# Tuning an antibody Fv against an Actinomycetes tail assembly chaperone

The target, a tail assembly chaperone from Actinomycetes: MSDNRFRVHVGGDLSGNVVVGANNTVTNAPVRLTAGEADDLAALFARLRAQLGAEDDAARAKVDDLEEAITDGEPDLATMESVRNWFGRRMPRLAASVSELILNPVVTKLVGAAGAGLAAEFTRRFGG

The starting Fv, numbered sequentially along each chain: VH: QVQLQQPGAELVKPGASVKLSCKASGYTFTDAYMHWVKQRPGRGLEWIGRIDPEDGITKYNEKFKSKATLTVDKPSSTAYMQLSSLTSEDSAVYYCARADGDRYSGFDYWGQGTTVTVSS VL: QAVVTQESALTTSPGETVTLTCRSSTGAVADGYYVNWVQEKPDHLFTGLIGGTSNRIPGVPARFSGSLIGNKAALTITGAQTEDEAIYFCALDYRSRNVFGGGTKLTVL

Modelled complex:
């Protein structure tokens, strides 16, 4: 129940909340994921982690970095790109899975809600 | 044969900055994280942060986020920590420690530490 | 933000089995955490012992083992030796962020 991780939950739904402004802003501004969307995102990370064995500690650390970059505060596009590139170099068999996760509609919703500037940068780094 | 070389001591004045170095050898520098740890007498160990030398991405203990800046120089296989706006609370021994990036486990090799003394 | 607690001191004798523990103020250690154990000997000589909760670092004597016991992490020294007299730190690693415990001074008499 209590996330023993450092995640902060704000808003009425289970969420990967955008923390910027959540503590200090009008409460109707923060990005909200529906319970279904939050579950969908969690399932993507679970499937990715399920493909890692006991000796894949470095890859597991990168998946943890990716999840934090997407869900803890404003999306950290530099970290997301770094993780995608890492899998491309060091674990190509999962590179497509990582790219698909980054381009998932739930992630693009979180990026878009953080602002038009971030959304444009997301498209530049990951769109094509 | 893995070695992390740190200078033994730095004497600095309050308000100044210092840049501590940690020169790595005996392994591929970009294959492992570099962590930084503070030790004060009677206060145990405090984790400051870590840097991935491959891409420069850092993570910090929030307590140190405005105090410490971690960087690397890949050509020289050297990690750096800059400490800013020094006060007597920054007098400590500072260690670099390696964690195998492919294994995400253990602080397997440690530097000998740099003793920073902040003195008027 | 989490406080990691260790016994401040323990005393054992050569040949005895001793267990050091590491507890988090924020809950059970098992969920999403990795536990690292480090030994400090005189003159700031740090040596890694255990990574990933139970993985003995190469070169570490087999008498050292890491585990989870209930809600705590544990370092067990089976057949303690006089050279094991040292300060032992645990660090709880969550998503590459670490919190060290206060350290346990082990005396072997």
């Amino acid at each position: 129940m209590s996330d023993n991780r450092f995640r902060v939950h704000v808003g009425g739904d289970l969420s990967g909340n955008v923390v910027v402004g959540a503590n200090n802003t009008v409460t109707n501004a923060p990005v909200r994921l529906t319970a279904g969307e939050a579950d969908d995102l969690a399932a993507l990370f679970a499937r990715l982690r399920a493909q890692l064995g006991a000796e894949d500690d470095a890859a597991r650390a990168k998946v943890d970095d990716l999840e934090e970059a997407i869900t803890d505060g404003e999306p950290d596009l530099a970290t997301m790109e770094s993780v995608r590139n890492w899998f491309g170099r060091r674990m190509p068999r999962l590179a497509a899975s990582v790219s698909e996760l980054i381009l998932n509609p739930v992630v693009t919703k979180l990026v878009g809600a953080a602002g038009a500037g971030l959304a444009a940068e997301f498209t530049r780094r990951f769109g094509g | 044969q893995v070695q992390l070389q740190q200078p033994g001591a730095e004497l600095v004045k309050p308000g100044a900055s210092v840049k501590l170095s940690c020169k790595a050898s005996g392994y591929t520098f970009t294959d492992a994280y570099m962590h930084w740890v503070k030790q004060r007498p009677g206060r145990g160990l405090e984790w400051i942060g870590r840097i991935d030398p491959e891409d420069g991405i850092t993570k910090y203990n929030e307590k140190f986020k405005s105090k410490a800046t971690l960087t690397v120089d890949k050509p020289s296989s050297t990690a750096y920590m800059q400490l800013s706006s020094l006060t007597s609370e920054d007098s400590a021994v500072y260690y670099c420690a390696r964690a195998d990036g492919d294994r995400y486990s253990g602080f397997d090799y440690w530097g000998q530490g740099t003793t920073v003394t902040v003195s008027s | 933000q989490a406080v990691v607690t260790q016994e401040s001191a323990l005393t054992t004798s050569p040949g005895e089995t001793v267990t050091l523990t590491c507890r988090s103020s924020t809950g059970a250690v098992a969920d999403g955490y990795y536990v690292n154990w480090v030994q400090e000997k005189p003159d700031h000589l740090f040596t890694g012992l255990i990574g990933g909760t139970s993985n003995r670092i190469p070169g570490v004597p087999a008498r050292f083992s890491g585990s989870l016991i209930g809600n705590k992490a544990a370092l067990t020294i089976t057949g303690a030796q006089t050279e094991d007299e040292a300060i032992y730190f645990c660090a709880l690693d969550y998503r590459s962020r670490n919190v060290f415990g206060g350290g346990t001074k082990l005396t072997v008499l």

All structures and binding changes described here were predicted by computer, not measured.

## Round 1: heavy-chain D55K

Heavy-chain D55K sent predicted binding down relative to the starting design. The aspartate, in CDR-H2, had formed a salt bridge with target K62 and a hydrogen bond to target S82. With lysine there, the antibody could not be placed reliably, plausibly because two positive charges now faced each other. The starting design remained the current lead.

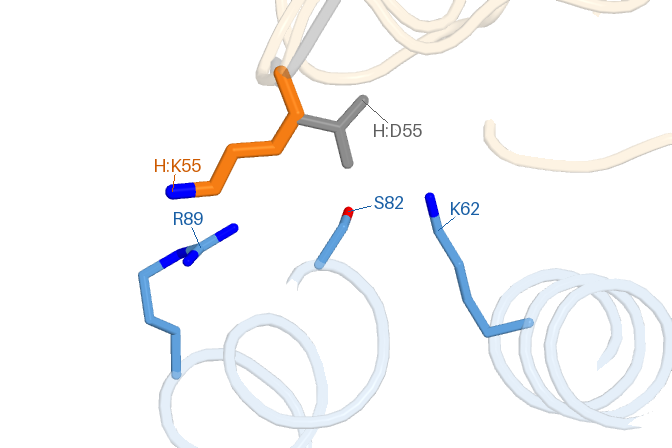
Heavy-chain D55K laid onto the earlier pose, with the old side chain in gray, the new one in orange and target K62, S82 and R89 in blue. Only one of the repeated predictions is pictured each time, with dashes for its possible hydrogen bonds; a bond that most other predictions lack is treated as absent in the text.

## Round 2: light-chain R95L

In the model, light-chain R95L appeared to leave the antibody worse at binding the target. This CDR-L3 arginine had rested against target D64 and paired with E67, although it also lay near the target's positively charged R7 and R49. The leucine variant had no dependable binding geometry and was dropped. Losing the salt bridge probably outweighed any relief from repulsion.

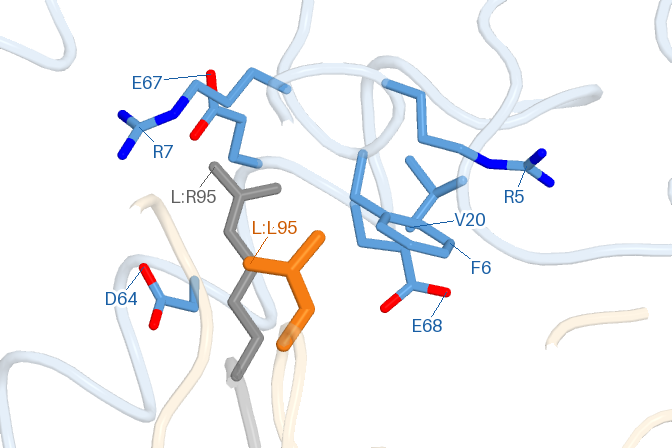
Light-chain R95L, with target residues including R7, D64 and E67.

## Round 3: light-chain Y33K

According to the prediction, light-chain Y33K made the antibody no better or worse at holding the target. Neither tyrosine nor lysine made a lasting target contact from this CDR-L1 position, so the added charge apparently found no partner. Tyrosine stayed.

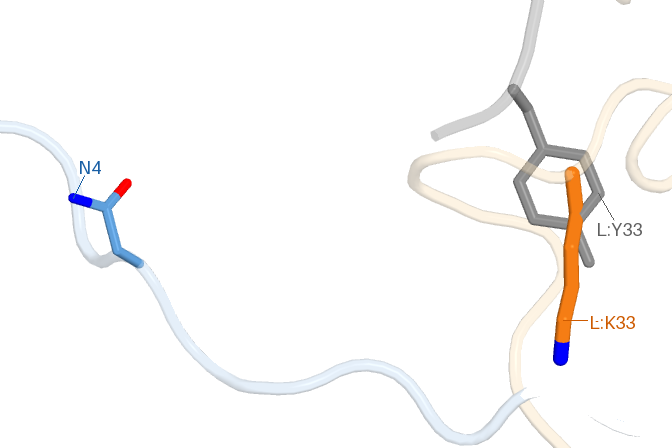
Light-chain Y33K, shown with target N4.

## Round 4: light-chain D31S

For light-chain D31S, the model returned essentially unaltered binding. The antibody adopted a different pose, but this CDR-L1 residue did not consistently reach the target as either a charged aspartate or a neutral serine. The mutation was not kept.

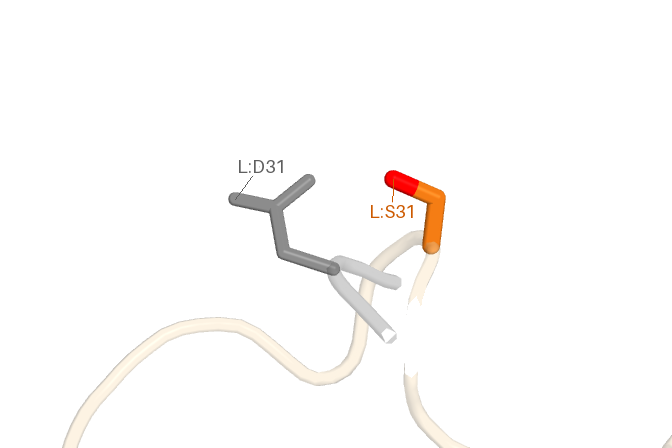
Light-chain D31S, with the old binder laid onto the new pose and no target residue near enough to draw.

## Round 5: heavy-chain I57V

Heavy-chain I57V left predicted binding flat against the current lead. In CDR-H2, isoleucine had only grazed target T79 and S82, whereas the smaller valine settled against target A78. The pose shifted, and heavy-chain E54 lost its salt bridge to target R90. The gain and loss may have cancelled, and isoleucine was retained.

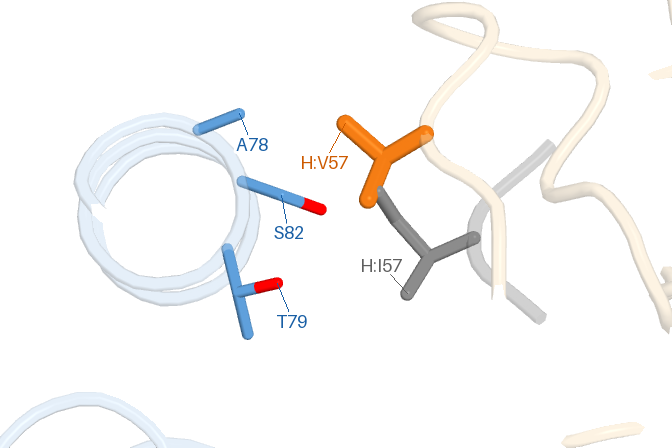
Heavy-chain I57V, with target A78, T79 and S82.

## Round 6: light-chain Y94Q

Light-chain Y94Q appeared to leave the modelled antibody a poorer binder. The CDR-L3 tyrosine had no persistent target contact, yet with glutamine the arrangement of the complex became uncertain. Contacts did not explain this, though the ring may have supported the loop's shape. The current lead stood.

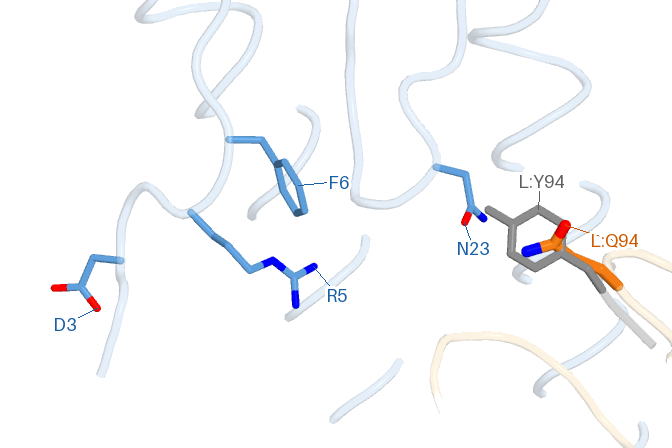
Light-chain Y94Q, with target D3, R5, F6 and N23.

## Round 7: light-chain R95I

Light-chain R95I was predicted to make the antibody worse at holding the target. Like leucine, isoleucine could not replace the arginine's salt bridge to target E67, and again no trustworthy pose emerged. Both results suggested that hydrophobic bulk was a poor substitute for positive charge beside target D64 and E67. Arginine was kept.

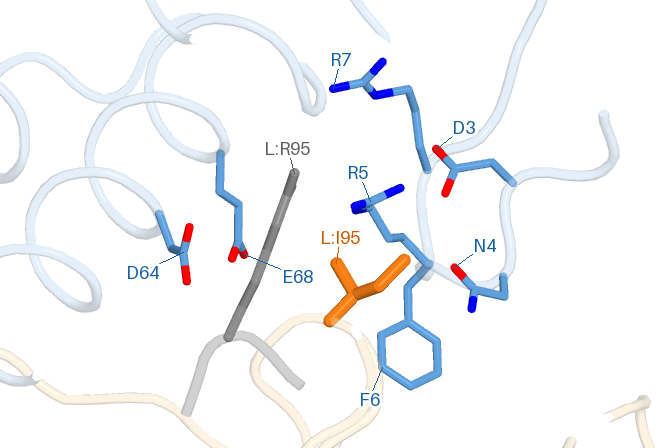
Light-chain R95I laid onto the earlier pose, with target residues including R7, D64 and E68.

## Round 8: heavy-chain S105G

The model's output for heavy-chain S105G was greatly improved binding. Serine at this CDR-H3 position had made no stable contact with the target. With glycine, the antibody took up a different pose, and the residue's backbone hydrogen-bonded to target D57.

Glycine lacks a side chain and allows backbone angles that other residues disfavor, so it may have let the loop approach the target helix more closely. This variant became the current lead.

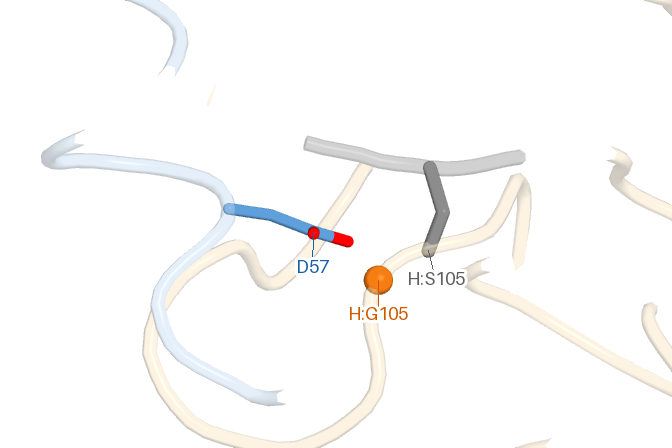
Heavy-chain S105G, shown with target D57.

## Round 9: heavy-chain G101S

Heavy-chain G101S brought predicted binding down sharply from the new lead. This CDR-H3 glycine had made backbone-to-backbone hydrogen bonds with target D57 and A58. Serine merely leaned on D57, in a different pose. Backbone pairing demands a close, precise approach, which even a small side chain may have obstructed. The mutation was discarded.

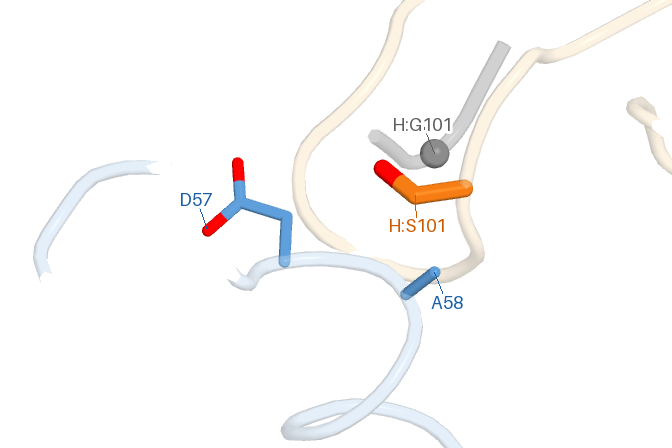
Heavy-chain G101S with target D57 and A58, the old binder laid onto the new pose.

## Round 10: light-chain G27F

In the model, light-chain G27F appeared to weaken binding. Neither residue engaged the target steadily from this CDR-L1 site, but the pose shifted. Heavy-chain Y33 gained packing against target A58, while light-chain N55 lost its hydrogen bond to the backbone of target A54. The bulky ring presumably acted indirectly, perhaps by reshaping its loop, and was not carried forward.

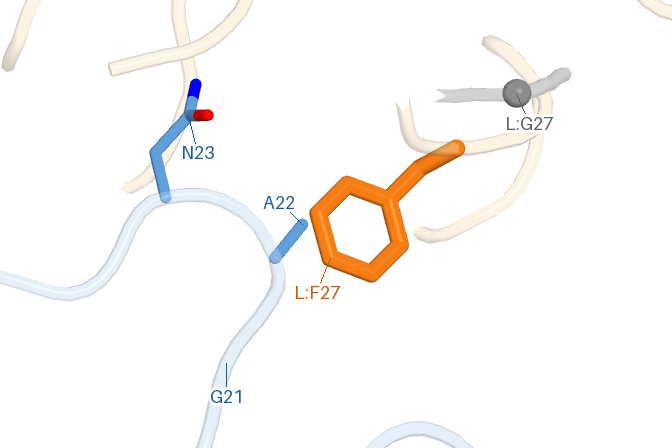
Light-chain G27F with target G21, A22 and N23, the old binder laid onto the new pose.

## Round 11: light-chain Y33E

According to the prediction, light-chain Y33E made the antibody far worse at holding the target. Tyrosine had lacked a regular partner, and glutamate only brushed target F6, but the pose moved. Heavy-chain G105 lost its hydrogen bond to target D57, light-chain Y34 its packing against target R60, and light-chain N55 its hydrogen bond to target A54.

Heavy-chain I57 gained contact with target S82, but heavy-chain D102 came near the likewise negative target D57. The damage therefore seemed to arise across the interface, away from the mutation itself. The current lead was unchanged.

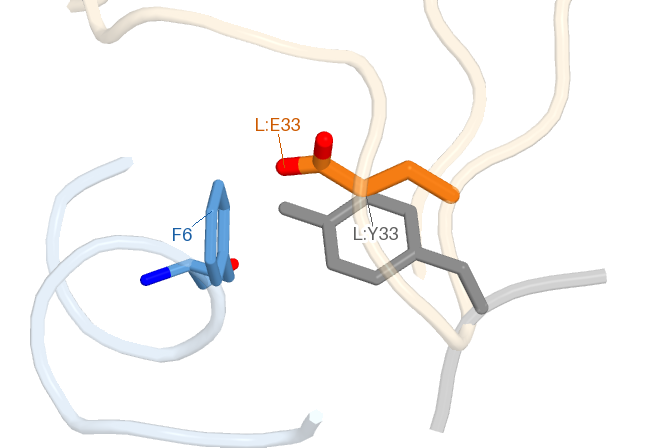
Light-chain Y33E, shown with target F6.

## Round 12: light-chain R97Y

For light-chain R97Y, the model reported severely impaired binding. The CDR-L3 arginine had formed a salt bridge with target E68. In a different pose, tyrosine lay against the same glutamate and hydrogen-bonded to it, but a neutral contact apparently could not replace the charge pair. Arginine stayed.

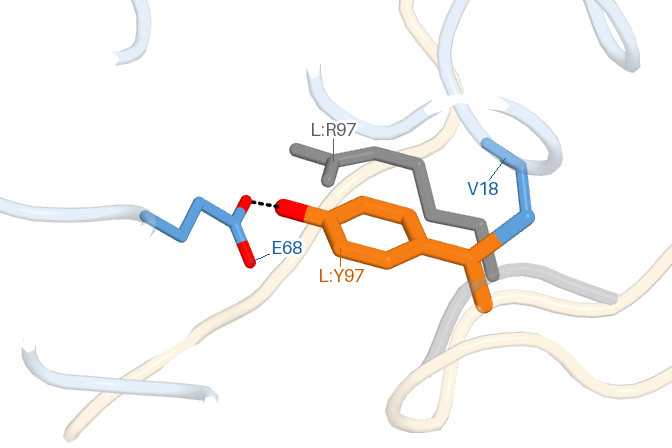
Light-chain R97Y with target V18 and E68, the old binder laid onto the new pose.

## Round 13: heavy-chain Y33F

Heavy-chain Y33F sent predicted binding far above that of the current lead. The CDR-H1 tyrosine had hydrogen-bonded to the backbone of target A58 and rested on A61. After a shift in pose, phenylalanine nestled against target A58, A61 and K62.

Two alanines and the hydrocarbon stem of a lysine offer a largely nonpolar surface. Removing the hydroxyl likely let the ring fit it better, more than repaying the lost hydrogen bond. The mutation joined heavy-chain S105G in the current lead.

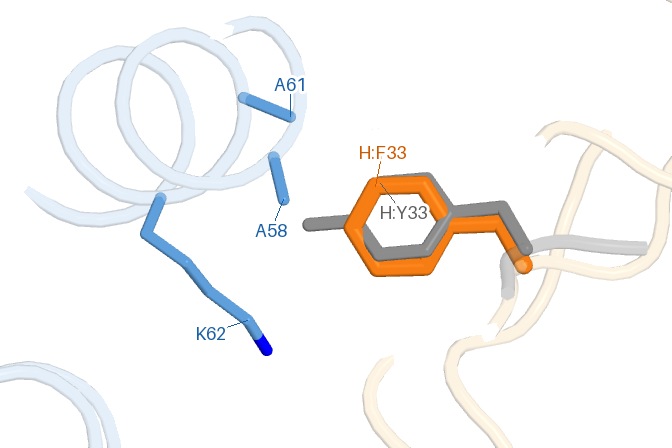
Heavy-chain Y33F, with target A58, A61 and K62.

## Round 14: light-chain S96V

Light-chain S96V appeared to leave the modelled antibody much worse at binding. The CDR-L3 serine had sat against target D64 and hydrogen-bonded to it through both backbone and side chain. Valine kept the packing but lost both bonds as the pose shifted, suggesting that the carboxylate needed a small polar partner. Serine was retained.

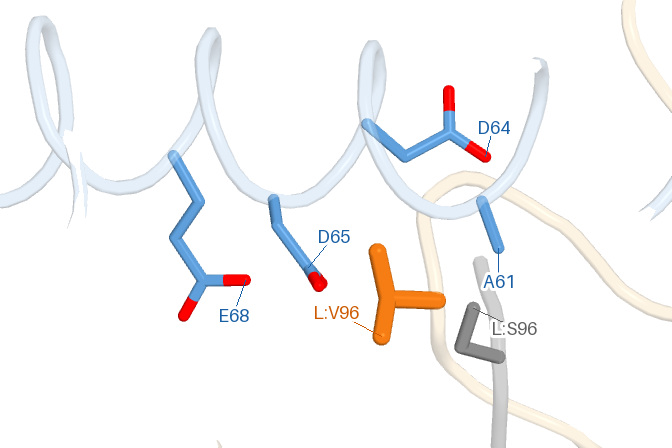
Light-chain S96V, with target A61, D64, D65 and E68.

## Round 15: heavy-chain F33L

Heavy-chain F33L was predicted to loosen the antibody's hold greatly. Where phenylalanine had covered target A58, A61 and K62, leucine scarcely reached A61. The pose shifted, and light-chain N55 lost its hydrogen bond to the backbone of target A54. Hydrophobicity alone seemed insufficient without the ring's reach and flat face, and phenylalanine stayed.

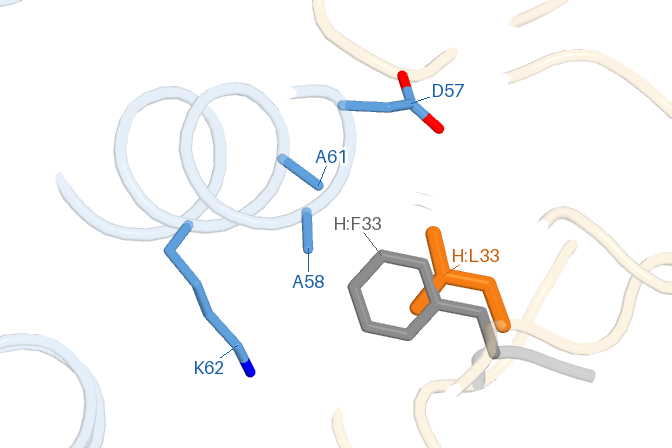
Heavy-chain F33L, with target D57, A58, A61 and K62.

## The final design

The best design carried heavy-chain Y33F/S105G with an unchanged light chain. It was predicted to bind far better than the starting Fv, through a confidently modelled interface.

Its sequence: VH: QVQLQQPGAELVKPGASVKLSCKASGYTFTDAFMHWVKQRPGRGLEWIGRIDPEDGITKYNEKFKSKATLTVDKPSSTAYMQLSSLTSEDSAVYYCARADGDRYGGFDYWGQGTTVTVSS VL: QAVVTQESALTTSPGETVTLTCRSSTGAVADGYYVNWVQEKPDHLFTGLIGGTSNRIPGVPARFSGSLIGNKAALTITGAQTEDEAIYFCALDYRSRNVFGGGTKLTVL

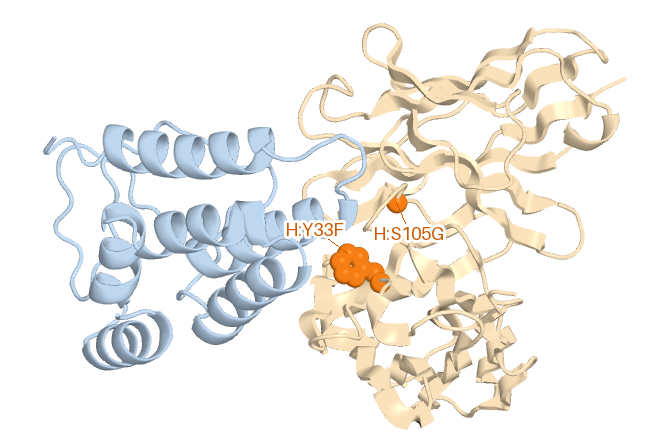
The final complex, with the target in pale blue, the antibody in pale orange and heavy-chain Y33F/S105G as orange spheres.

## What this target wants from a binder

The predictions favored complementary charges along the target's helices. Acidic heavy-chain residues met the basic sites: D52 and D55 paired with target K62, D31 with target R90, and E54 with target R89 and R90. Basic residues met the acidic stretch: heavy-chain R50 and K59 paired with target D65, light-chain R95 with target E67, and light-chain R97 and heavy-chain K59 with target E68. Of these, only heavy-chain D55 and light-chain R95 and R97 were varied, and each did best with its original charge.

The model also preferred a nonpolar aromatic ring at heavy-chain 33, glycines at heavy-chain 101 and 105 for backbone hydrogen bonds to target A58 and D57, and a small hydrogen-bond donor at light-chain 96 for target D64.

The predictions argued against removing or reversing the tested charges, adding side chains to those glycines, trading the ring for leucine or making light-chain 96 hydrophobic. They also urged care at positions without lasting target contacts, since light-chain G27F, Y33E and Y94Q each lowered computed binding.